Scientist: The starting design is an antibody Fv against a cupin domain protein from Peptococcaceae.

Target: MIRLIRYIDDIPPAIKSEARTSRLVLSGSDVRCTVLVTDLGANGGRNSLHGHTVDEIIHIVTGKGYAKVGNETVNIKDGSVLYVKANVIHQQVNEASEPMRMFCVFVPSLSDSELATIFTTHHENEGGNK

Starting design: VH: QVQLVQSGAEVKKPGSSVKVSCKASGYTLFNSAIHWVRQAPGQGLEWMGVIIPLQGYIDYNQRFKGRVTITADESTSTAYMELSSLRSEDTAVYYCARGDLRRDIIDYWGQGTLVTVSS VL: DIVMTQTPLSLSVTPGQPASISCRSSRSIQNYYGFTLLHWYLQKPGQSPQLLIYKVSNRFIGVPDRFSGSGSGTDFTLKISRVEAEDVGVYYCSQEYLLRVTFGQGTKLEIK

In silico complex, binder last:
């Protein structure tokens, strides 16, 4: 059952590390999208170069830095919105002195396998293993 | 047509390493999972690990104590599993298998690669 | 680790008769998101495993409707309504939890 009102900071993190904190806001087999909120650490905090089998919309709630999307690099700041198509490799890098908060929507919903990979720290140490 | 074609049988001495290849065709390796599973003679299936190149994700069965390395090469559509410090107990058929990330299933398997470890 | 226990380990069946294979997990395998990733495979003699049933009860493409899966909690069952000669082989259940996979011991099905 989807709740009408939620406070992001009241949602327990599905994963929390010095590099990032991710919260699962909306998921389930009966919903058409997955919603995550991810905070990247200050002063160069970043996620790995990665992609998903579904489209992703990323709203930069707070933060300043850049994003790699495919072969392009673009500046991002408070209020930036990114649309990342399925299978496109991307990365966000936070250059601000405060955490970068990203509100992420996946359409359609992530599968169990993909969601499981997001909530581990393993791939950040081994990203780019090609 | 989804197909996984593995490298040929190998005979190895204890203490050496083996690297088995798994070439994917008929689908995109990069946005799927590749699992490695082995089967000792007359025995059941034992999961060894998984790689998901799109996610930069790798995980291993800890029973192998760091002896297993799984990699993938997008340019050749080929995954690899390397098992080091071989023992006679590592004699087995090694399979690669595709994980479909959309359906959460392991649906197609390679033909298997027999690795024999003998002195 | 989650242990998957199959019974029986060996099964000899007259053609045309039903067969039933049980798979029991050491604990509930429903994951954090509410999914039960319990699958069934057949390994025919000299061949690689092939998927039969996924997520408890769904037949994979090309699998005859004489195969069915059921179960919940820790107890799962594969049924073959009418065994045919081509069904000979070893049947494995498997579970997936956070991308980690374990298999049952296998059930060898033979025709008598």
């Amino acid at each position: 059952m989807i709740r009408l009102i939620r406070y992001i900071d009241d949602i327990p993190p599905a994963i929390k590390s010095e590099a990032r904190t991710s919260r699962l806001v909306l998921s389930g087999s009966d919903v058409r999208c997955t919603v995550l909120v991810t905070d990247l650490g200050a002063n160069g905090g970043r996620n790995s170069l990665h992609g998903h089998t579904v489209d992703e919309i990323i709203h930069i709630v707070t933060g300043k830095g850049y994003a790699k999307v495919g072969n392009e690099t673009v500046n991002i700041k408070d209020g930036s919105v990114l649309y990342v198509k399925a299978n496109v490799i991307h990365q966000q890098v936070n250059e601000a002195s405060e955490p970068m908060r990203m509100f992420c929507v996946f359409v359609p919903s992530l599968s169990d396998s993909e969601l499981a990979t997001i909530f581990t720290t393993h791939h950040e140490n081994e990203g780019g293993n090609k | 047509q989804v197909q996984l074609v593995q490298s040929g049988a190998e005979v190895k001495k204890p203490g050496s390493s083996v690297k088995v290849s798994c070439k994917a065709s008929g689908y995109t390796l990069f946005n799927s999972a590749i699992h490695w599973v082995r089967q000792a003679p007359g025995q059941g299936l034992e999961w060894m690990g998984v790689i998901i190149p799109l996610q930069g994700y790798i995980d291993y069965n800890q029973r192998f104590k760091g002896r297993v390395t799984i990699t993938a090469d997008e340019s050749t559509s080929t995954a690899y599993m390397e098992l080091s410090s071989l023992r006679s107990e590592d004699t087995a058929v090694y399979y690669c298998a595709r994980g479909d990330l959309r359906r959460d299933i392991i649906d197609y398997w390679g033909q298997g690669t027999l690795v024999t470890v003998s002195s | 680790d989650i242990v998957m226990t199959q019974t029986p380990l060996s099964l000899s069946v007259t053609p045309g008769q039903p067969a039933s294979i049980s798979c029991r997990s050491s604990r509930s395998i429903q994951n954090y998101y509410g999914f039960t990733l319990l699958h069934w495979y057949l390994q025919k003699p000299g061949q690689s495993p092939q998927l039969l049933i996924y997520k408890v009860s769904n037949r994979f493409i090309g699998v005859p409707d004489r195969f069915s899966g059921s179960g919940s909690g820790t107890d799962f069952t594969l049924k073959i309504s009418r065994v045919e000669a081509e069904d000979v082989g070893v049947y494995y259940c498997s579970q997936e939890y956070l991308l980690r996979v374990t298999f049952g011991q296998g059930t060898k099905l033979e025709i008598k």

How does it sit?

Colleague: Every structure and binding verdict here comes from computation, not experiment. Numbering is sequential along each chain; HC and LC mark heavy- and light-chain residues, and unprefixed residues are the target's. HC CDR2 lies against the Gly51 to Thr53 loop and Thr117. HC CDR3 meets Ser109 to Glu114, where a helix begins, and the LC loops cover that helix and reach Leu24 and Ser29.

Scientist: What does LC Tyr32Phe do? The tyrosine rests on Leu24.

Colleague: The modelled interaction gets stronger, and this becomes the working design. The phenylalanine packs against Phe119 instead. Without its hydroxyl, the ring probably suits that nonpolar patch better.

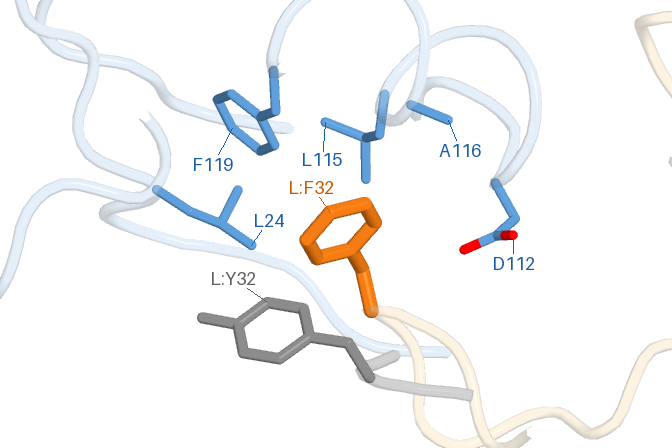
LC Tyr32Phe near Leu24 and Phe119, with the old side chain gray, the new one orange and target residues blue. Throughout, dashed lines are the polar contacts of just the one model drawn; the text counts only contacts that most of the models share.

Scientist: And HC Gln55Ser? The glutamine hydrogen-bonds to Glu114, Thr117 and the Gly51 backbone.

Colleague: The score is about level, so glutamine stays. Serine loses those bonds but still packs on Thr117, its backbone bonds to His123, and HC Leu101 gains contact with Glu114. The gains and losses may cancel.

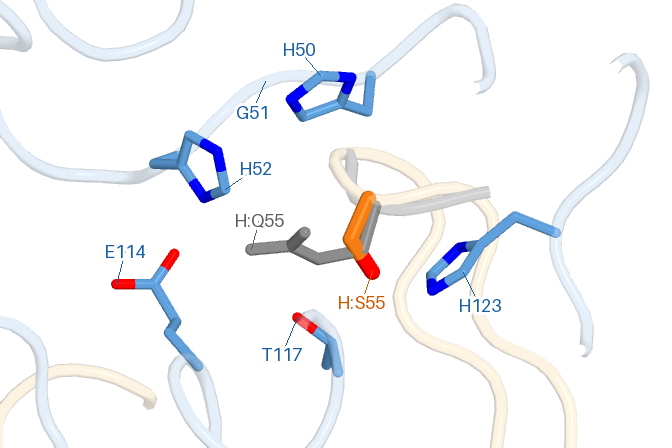
HC Gln55Ser near Gly51, Glu114, Thr117 and His123.

Scientist: LC Tyr33 lies against Asp112 and Leu115. What about LC Tyr33Leu?

Colleague: The modelled interaction is essentially unchanged, and the change is not kept. Leucine retains only the Leu115 contact, suggesting the aromatic ring adds little here.

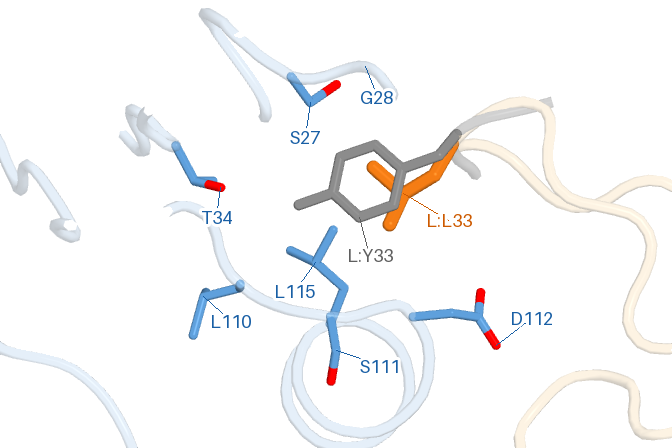
LC Tyr33Leu near Asp112 and Leu115.

Scientist: How does HC Leu101Arg fare? The leucine packs on Thr53, and its backbone bonds to Ser111.

Colleague: It is inferior by the score. Arginine keeps both contacts and adds Ser113 and Glu114, but three hydrogen bonds vanish elsewhere: HC Asn31 to Asn87, HC Gln55 to Glu114, and HC Asp104 to Ser111. Fitting the long, charged side chain may disturb its neighbours.

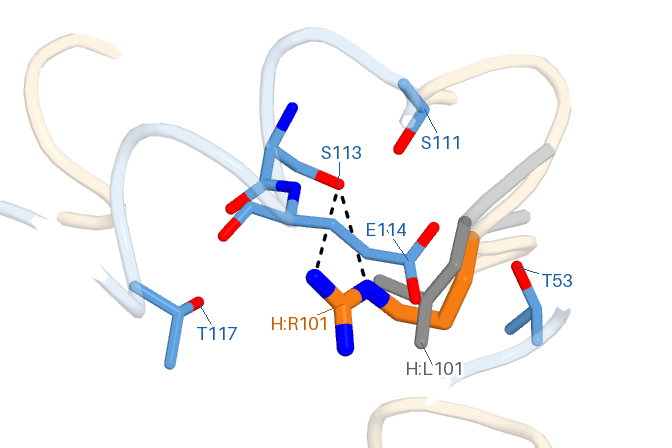
HC Leu101Arg near Thr53, Ser111, Ser113 and Glu114.

Scientist: And the opposite charge on that same Thr53 contact, HC Leu101Glu?

Colleague: The modelled interaction gets much weaker. The backbone bond survives, but the Thr53 packing goes, along with bonds from HC Asn31 and HC Gln55. Both charges do worse than leucine, so the site seems to prefer a nonpolar group, and nearby Glu114 may also repel an acid.

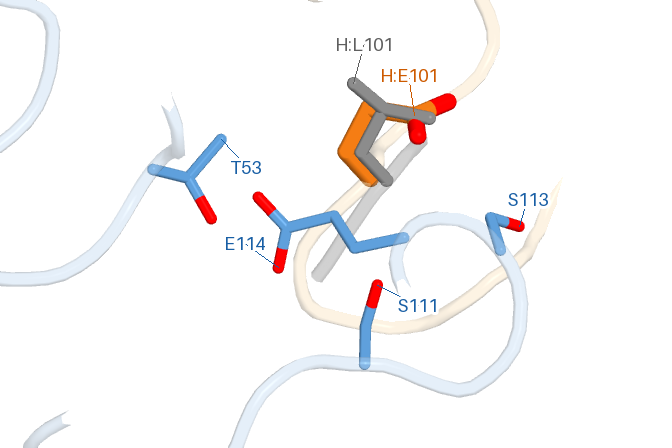
HC Leu101Glu near Thr53, Ser111 and Glu114.

Scientist: What about HC Ile58Arg + LC Phe35Leu? The isoleucine grazes His122 and Glu124, while the phenylalanine packs on Ser29.

Colleague: Together they weaken the modelled interaction. Arginine only brushes Glu124, and leucine has no lasting target contact. Losing the Ser29 packing could explain it, though neither change is tested alone.

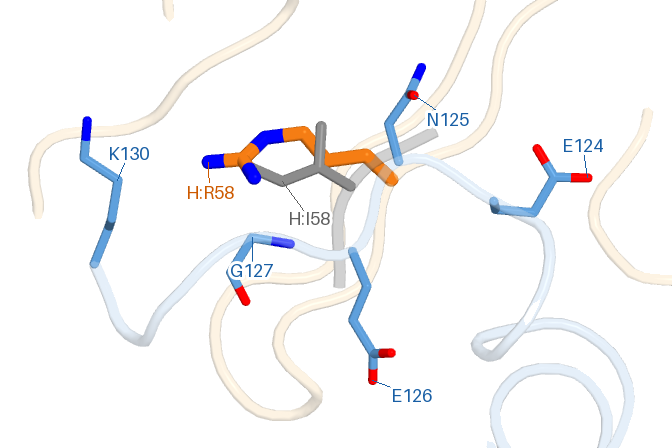
HC Ile58Arg near Glu124 and Glu126.

Scientist: Take HC Gly56Asn + HC Arg102Met. The glycine skims His122 to Glu124; the arginine forms a salt bridge with Glu114 and bonds to the Ser109 backbone.

Colleague: By the score, this variant is inferior. Asparagine hardly meets Ser48 and Leu49, and methionine only grazes Thr53 and Ser111. The missing salt bridge and hydrogen bond are likely costs, but replacing a flexible glycine could matter too.

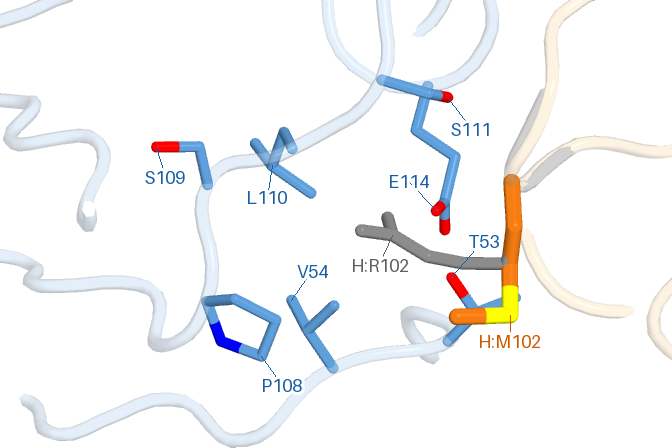
HC Arg102Met near Thr53, Ser109, Ser111 and Glu114.

Scientist: And HC Phe30Asp + LC Phe35Ile? Those rings sit on Ile89 and Ser29, respectively.

Colleague: The modelled interaction gets weaker. Neither replacement holds a contact, and LC Glu96 loses its bond to Ser113. Both shorter side chains probably fall short of the target, though their effects cannot be separated.

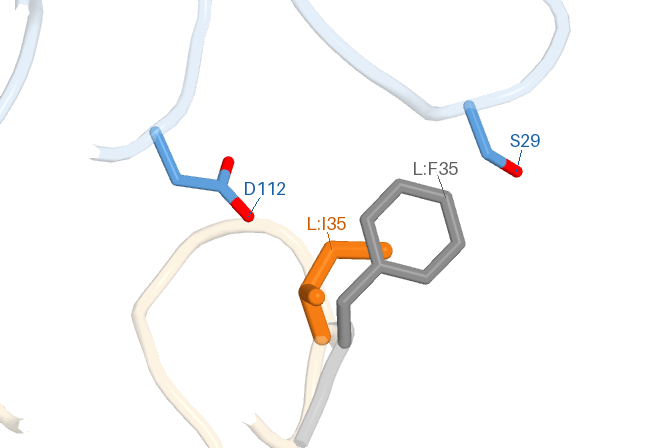
LC Phe35Ile near Ser29 and Asp112.

Scientist: HC Tyr57 packs against Thr117 and His122. What happens with HC Tyr57Leu?

Colleague: Leucine comes out inferior by the score. It keeps Thr117 and trades His122 for Thr121. A broad, flat ring may cover this surface better, but the contacts alone don't settle it.

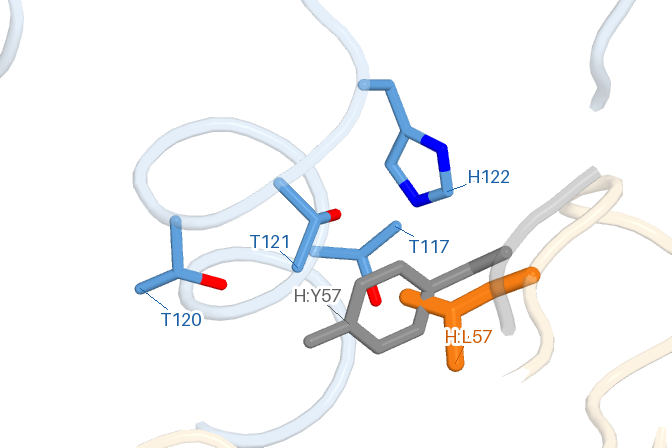
HC Tyr57Leu near Thr117, Thr121 and His122.

Scientist: What of HC Leu54Asn? The leucine nestles against Gly51, His52, Thr53 and Asn87, with a backbone-to-backbone bond to Gly51.

Colleague: The modelled interaction gets far weaker, and no reliable binding arrangement emerges. Asparagine is similar in size but polar, so leucine's nonpolar packing is probably what this spot needs.

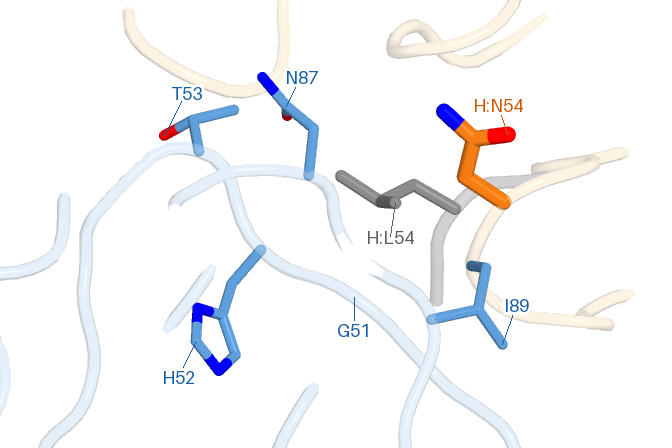
HC Leu54Asn near Gly51, His52, Thr53 and Asn87.

Scientist: And HC Leu54Gly + LC Leu37Gln? The first leucine has those same contacts, and the second touches Asp112.

Colleague: That pair is far inferior by the score, and its placement is uncertain. Glycine removes the side chain altogether, which fits a need for packing at HC position 54, although the LC change may contribute.

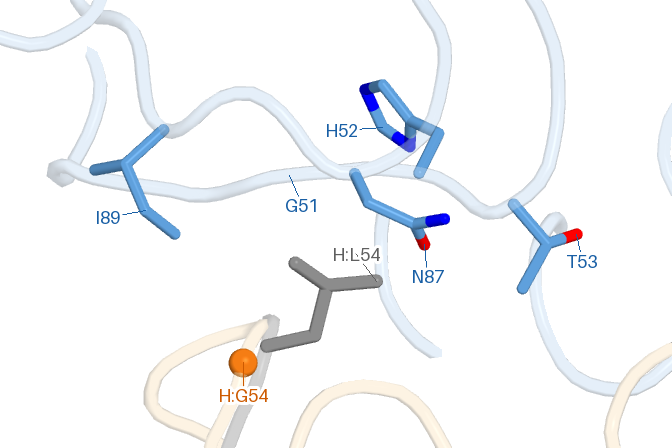
HC Leu54Gly near Gly51, His52, Thr53 and Asn87.

Scientist: How about LC Asn31Leu + LC Tyr33Gln? The asparagine hydrogen-bonds to Asp112, and the tyrosine packs on Asp112 and Leu115.

Colleague: With these the modelled interaction gets stronger, and both enter the working design. Leucine packs on Asp112 without the bond. Glutamine keeps the tyrosine's contacts and bonds to Thr34 and the backbones of Gly28 and Leu110, while its own backbone bonds to Ser29 and Asp112. LC Phe32 also gains a backbone bond to Ser27. This network plausibly explains the gain, since an amide can both donate and accept hydrogen bonds, but neither change is isolated.

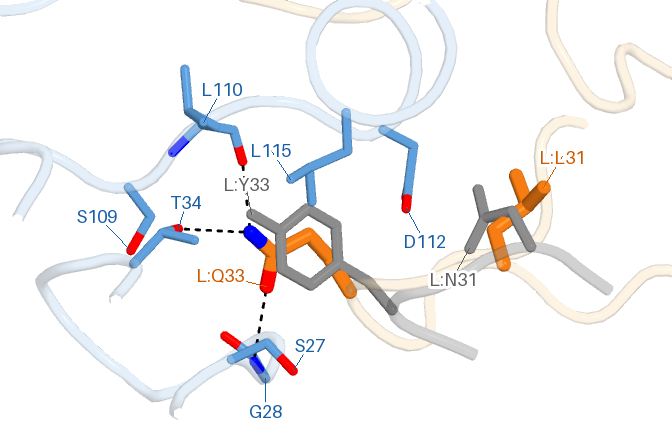
LC Asn31Leu + LC Tyr33Gln near Gly28, Thr34, Leu110 and Asp112.

Scientist: Consider HC Leu101Tyr + LC Leu99Tyr. The HC leucine meets Thr53 and Ser111; the LC one packs on Ser113 and Ala116.

Colleague: The result is much inferior by the score, with no dependable model of the complex. Either ring, or both, may be too bulky so close to the helix.

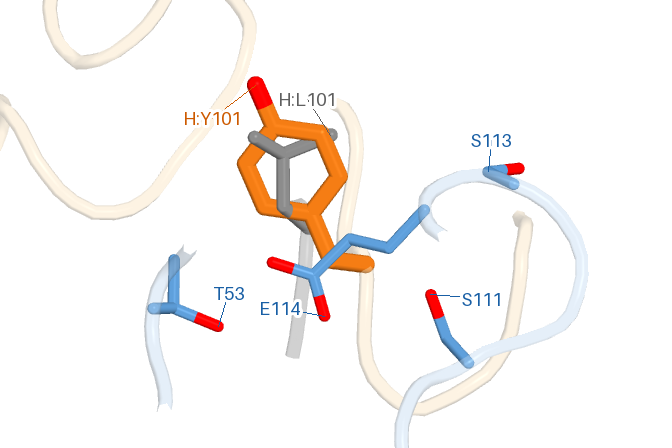
HC Leu101Tyr near Thr53, Ser111, Ser113 and Glu114.

Scientist: And HC Ile58Asn + HC Arg102Tyr? The isoleucine just brushes His122. The arginine now packs on Thr53 and Val54, besides bonding to Ser109 and Glu114.

Colleague: The modelled interaction weakens sharply, and the Fv has no trustworthy placement. Tyrosine, like methionine, cannot form the Glu114 salt bridge. That is a likely cause, though both arginine replacements come with a second change.

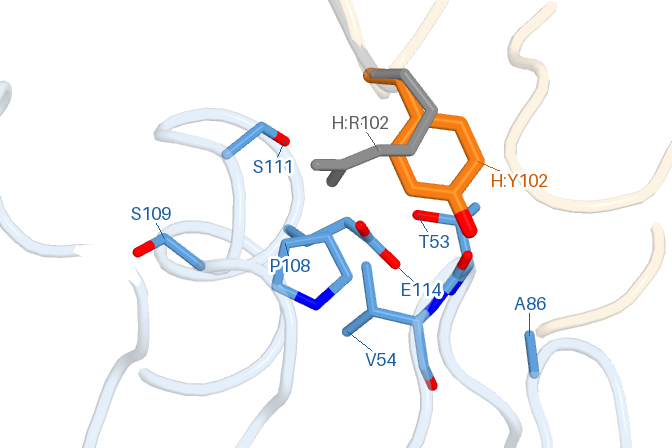
HC Arg102Tyr near Thr53, Val54, Ser109 and Glu114, with the variant laid onto the earlier design's pose.

Scientist: What does HC Asp104Lys do? The aspartate bonds to Ser111, Ser113 and the backbones of Asp112 and Ser113, and sits near Asp112's like charge.

Colleague: It is far inferior by the score, leaving the binding arrangement unresolved. The aspartate probably caps the start of the helix, accepting hydrogen bonds from hydroxyls and exposed backbone amides. Lysine cannot do that, even though its charge complements Asp112.

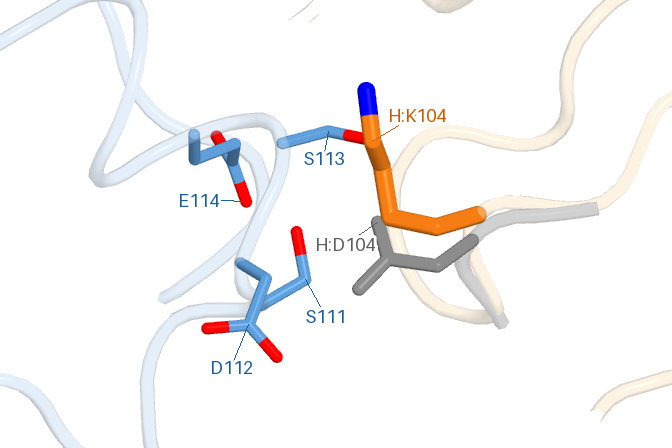
HC Asp104Lys near Ser111, Asp112 and Ser113, with the variant laid onto the earlier design's pose.

Scientist: What about HC Gln55Ser on the present working design? The glutamine still bonds to Gly51, Glu114 and Thr117.

Colleague: Here the modelled interaction gets stronger, and the change is kept. As before, serine packs on Thr117 and bonds through its backbone to His123, while HC Leu101 gains Glu114. The two intervening LC changes may alter the overall fit, but the contacts don't explain the different outcome.

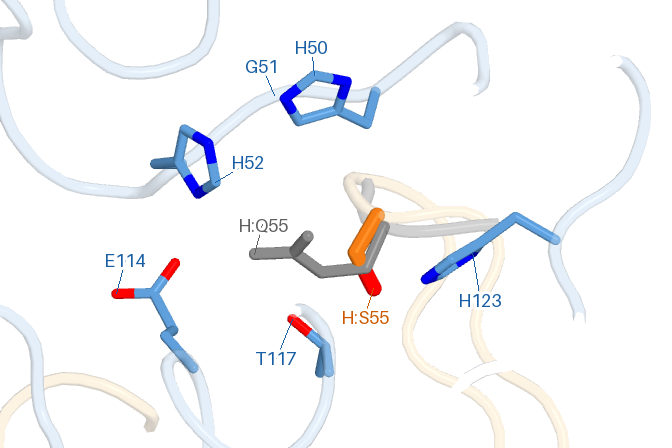
HC Gln55Ser near Gly51, Glu114, Thr117 and His123.

Scientist: Which design is best overall?

Colleague: The one carrying HC Gln55Ser + LC Asn31Leu + LC Tyr32Phe + LC Tyr33Gln. It is far superior to the start by the score, with a confidently predicted interface.

Final design: VH: QVQLVQSGAEVKKPGSSVKVSCKASGYTLFNSAIHWVRQAPGQGLEWMGVIIPLSGYIDYNQRFKGRVTITADESTSTAYMELSSLRSEDTAVYYCARGDLRRDIIDYWGQGTLVTVSS VL: DIVMTQTPLSLSVTPGQPASISCRSSRSIQLFQGFTLLHWYLQKPGQSPQLLIYKVSNRFIGVPDRFSGSGSGTDFTLKISRVEAEDVGVYYCSQEYLLRVTFGQGTKLEIK

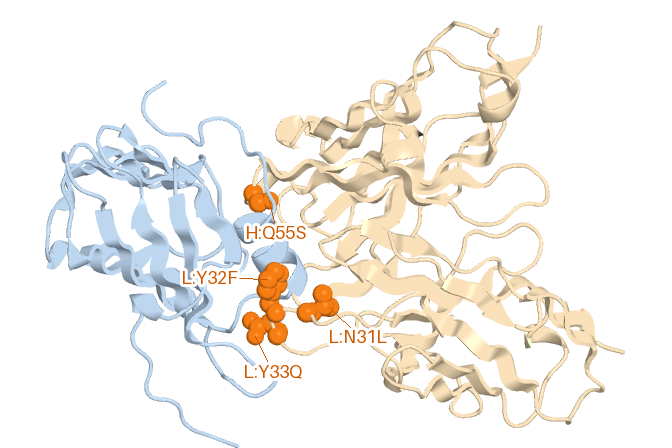
The whole final complex, with the target pale blue, the binder pale orange and side chains that differ from the start as orange spheres.

Scientist: So what does this target want from a binder?

Colleague: The predictions favor a nonpolar HC Leu54 against the Gly51 to Thr53 loop, HC Leu101 on Thr53, and HC Asp104 accepting hydrogen bonds where the helix begins. Less directly, they support a positive HC Arg102 beside Glu114. They prefer aromatic rings at HC Tyr57 and LC Phe32, the latter finally covering Leu24, Leu115, Ala116 and Phe119. Paired changes suggest keeping HC Phe30 and LC Phe35 as well. LC Gln33, introduced with LC Leu31, supplies an amide for the target's exposed backbone, and in that setting a small serine is favored at HC position 55.

They argue against charge at HC position 101, lost nonpolar packing at HC position 54, and probably extra bulk beside the helix. Above all, avoid reversing a charge merely to complement a neighbour when the existing side chain holds a network of hydrogen bonds.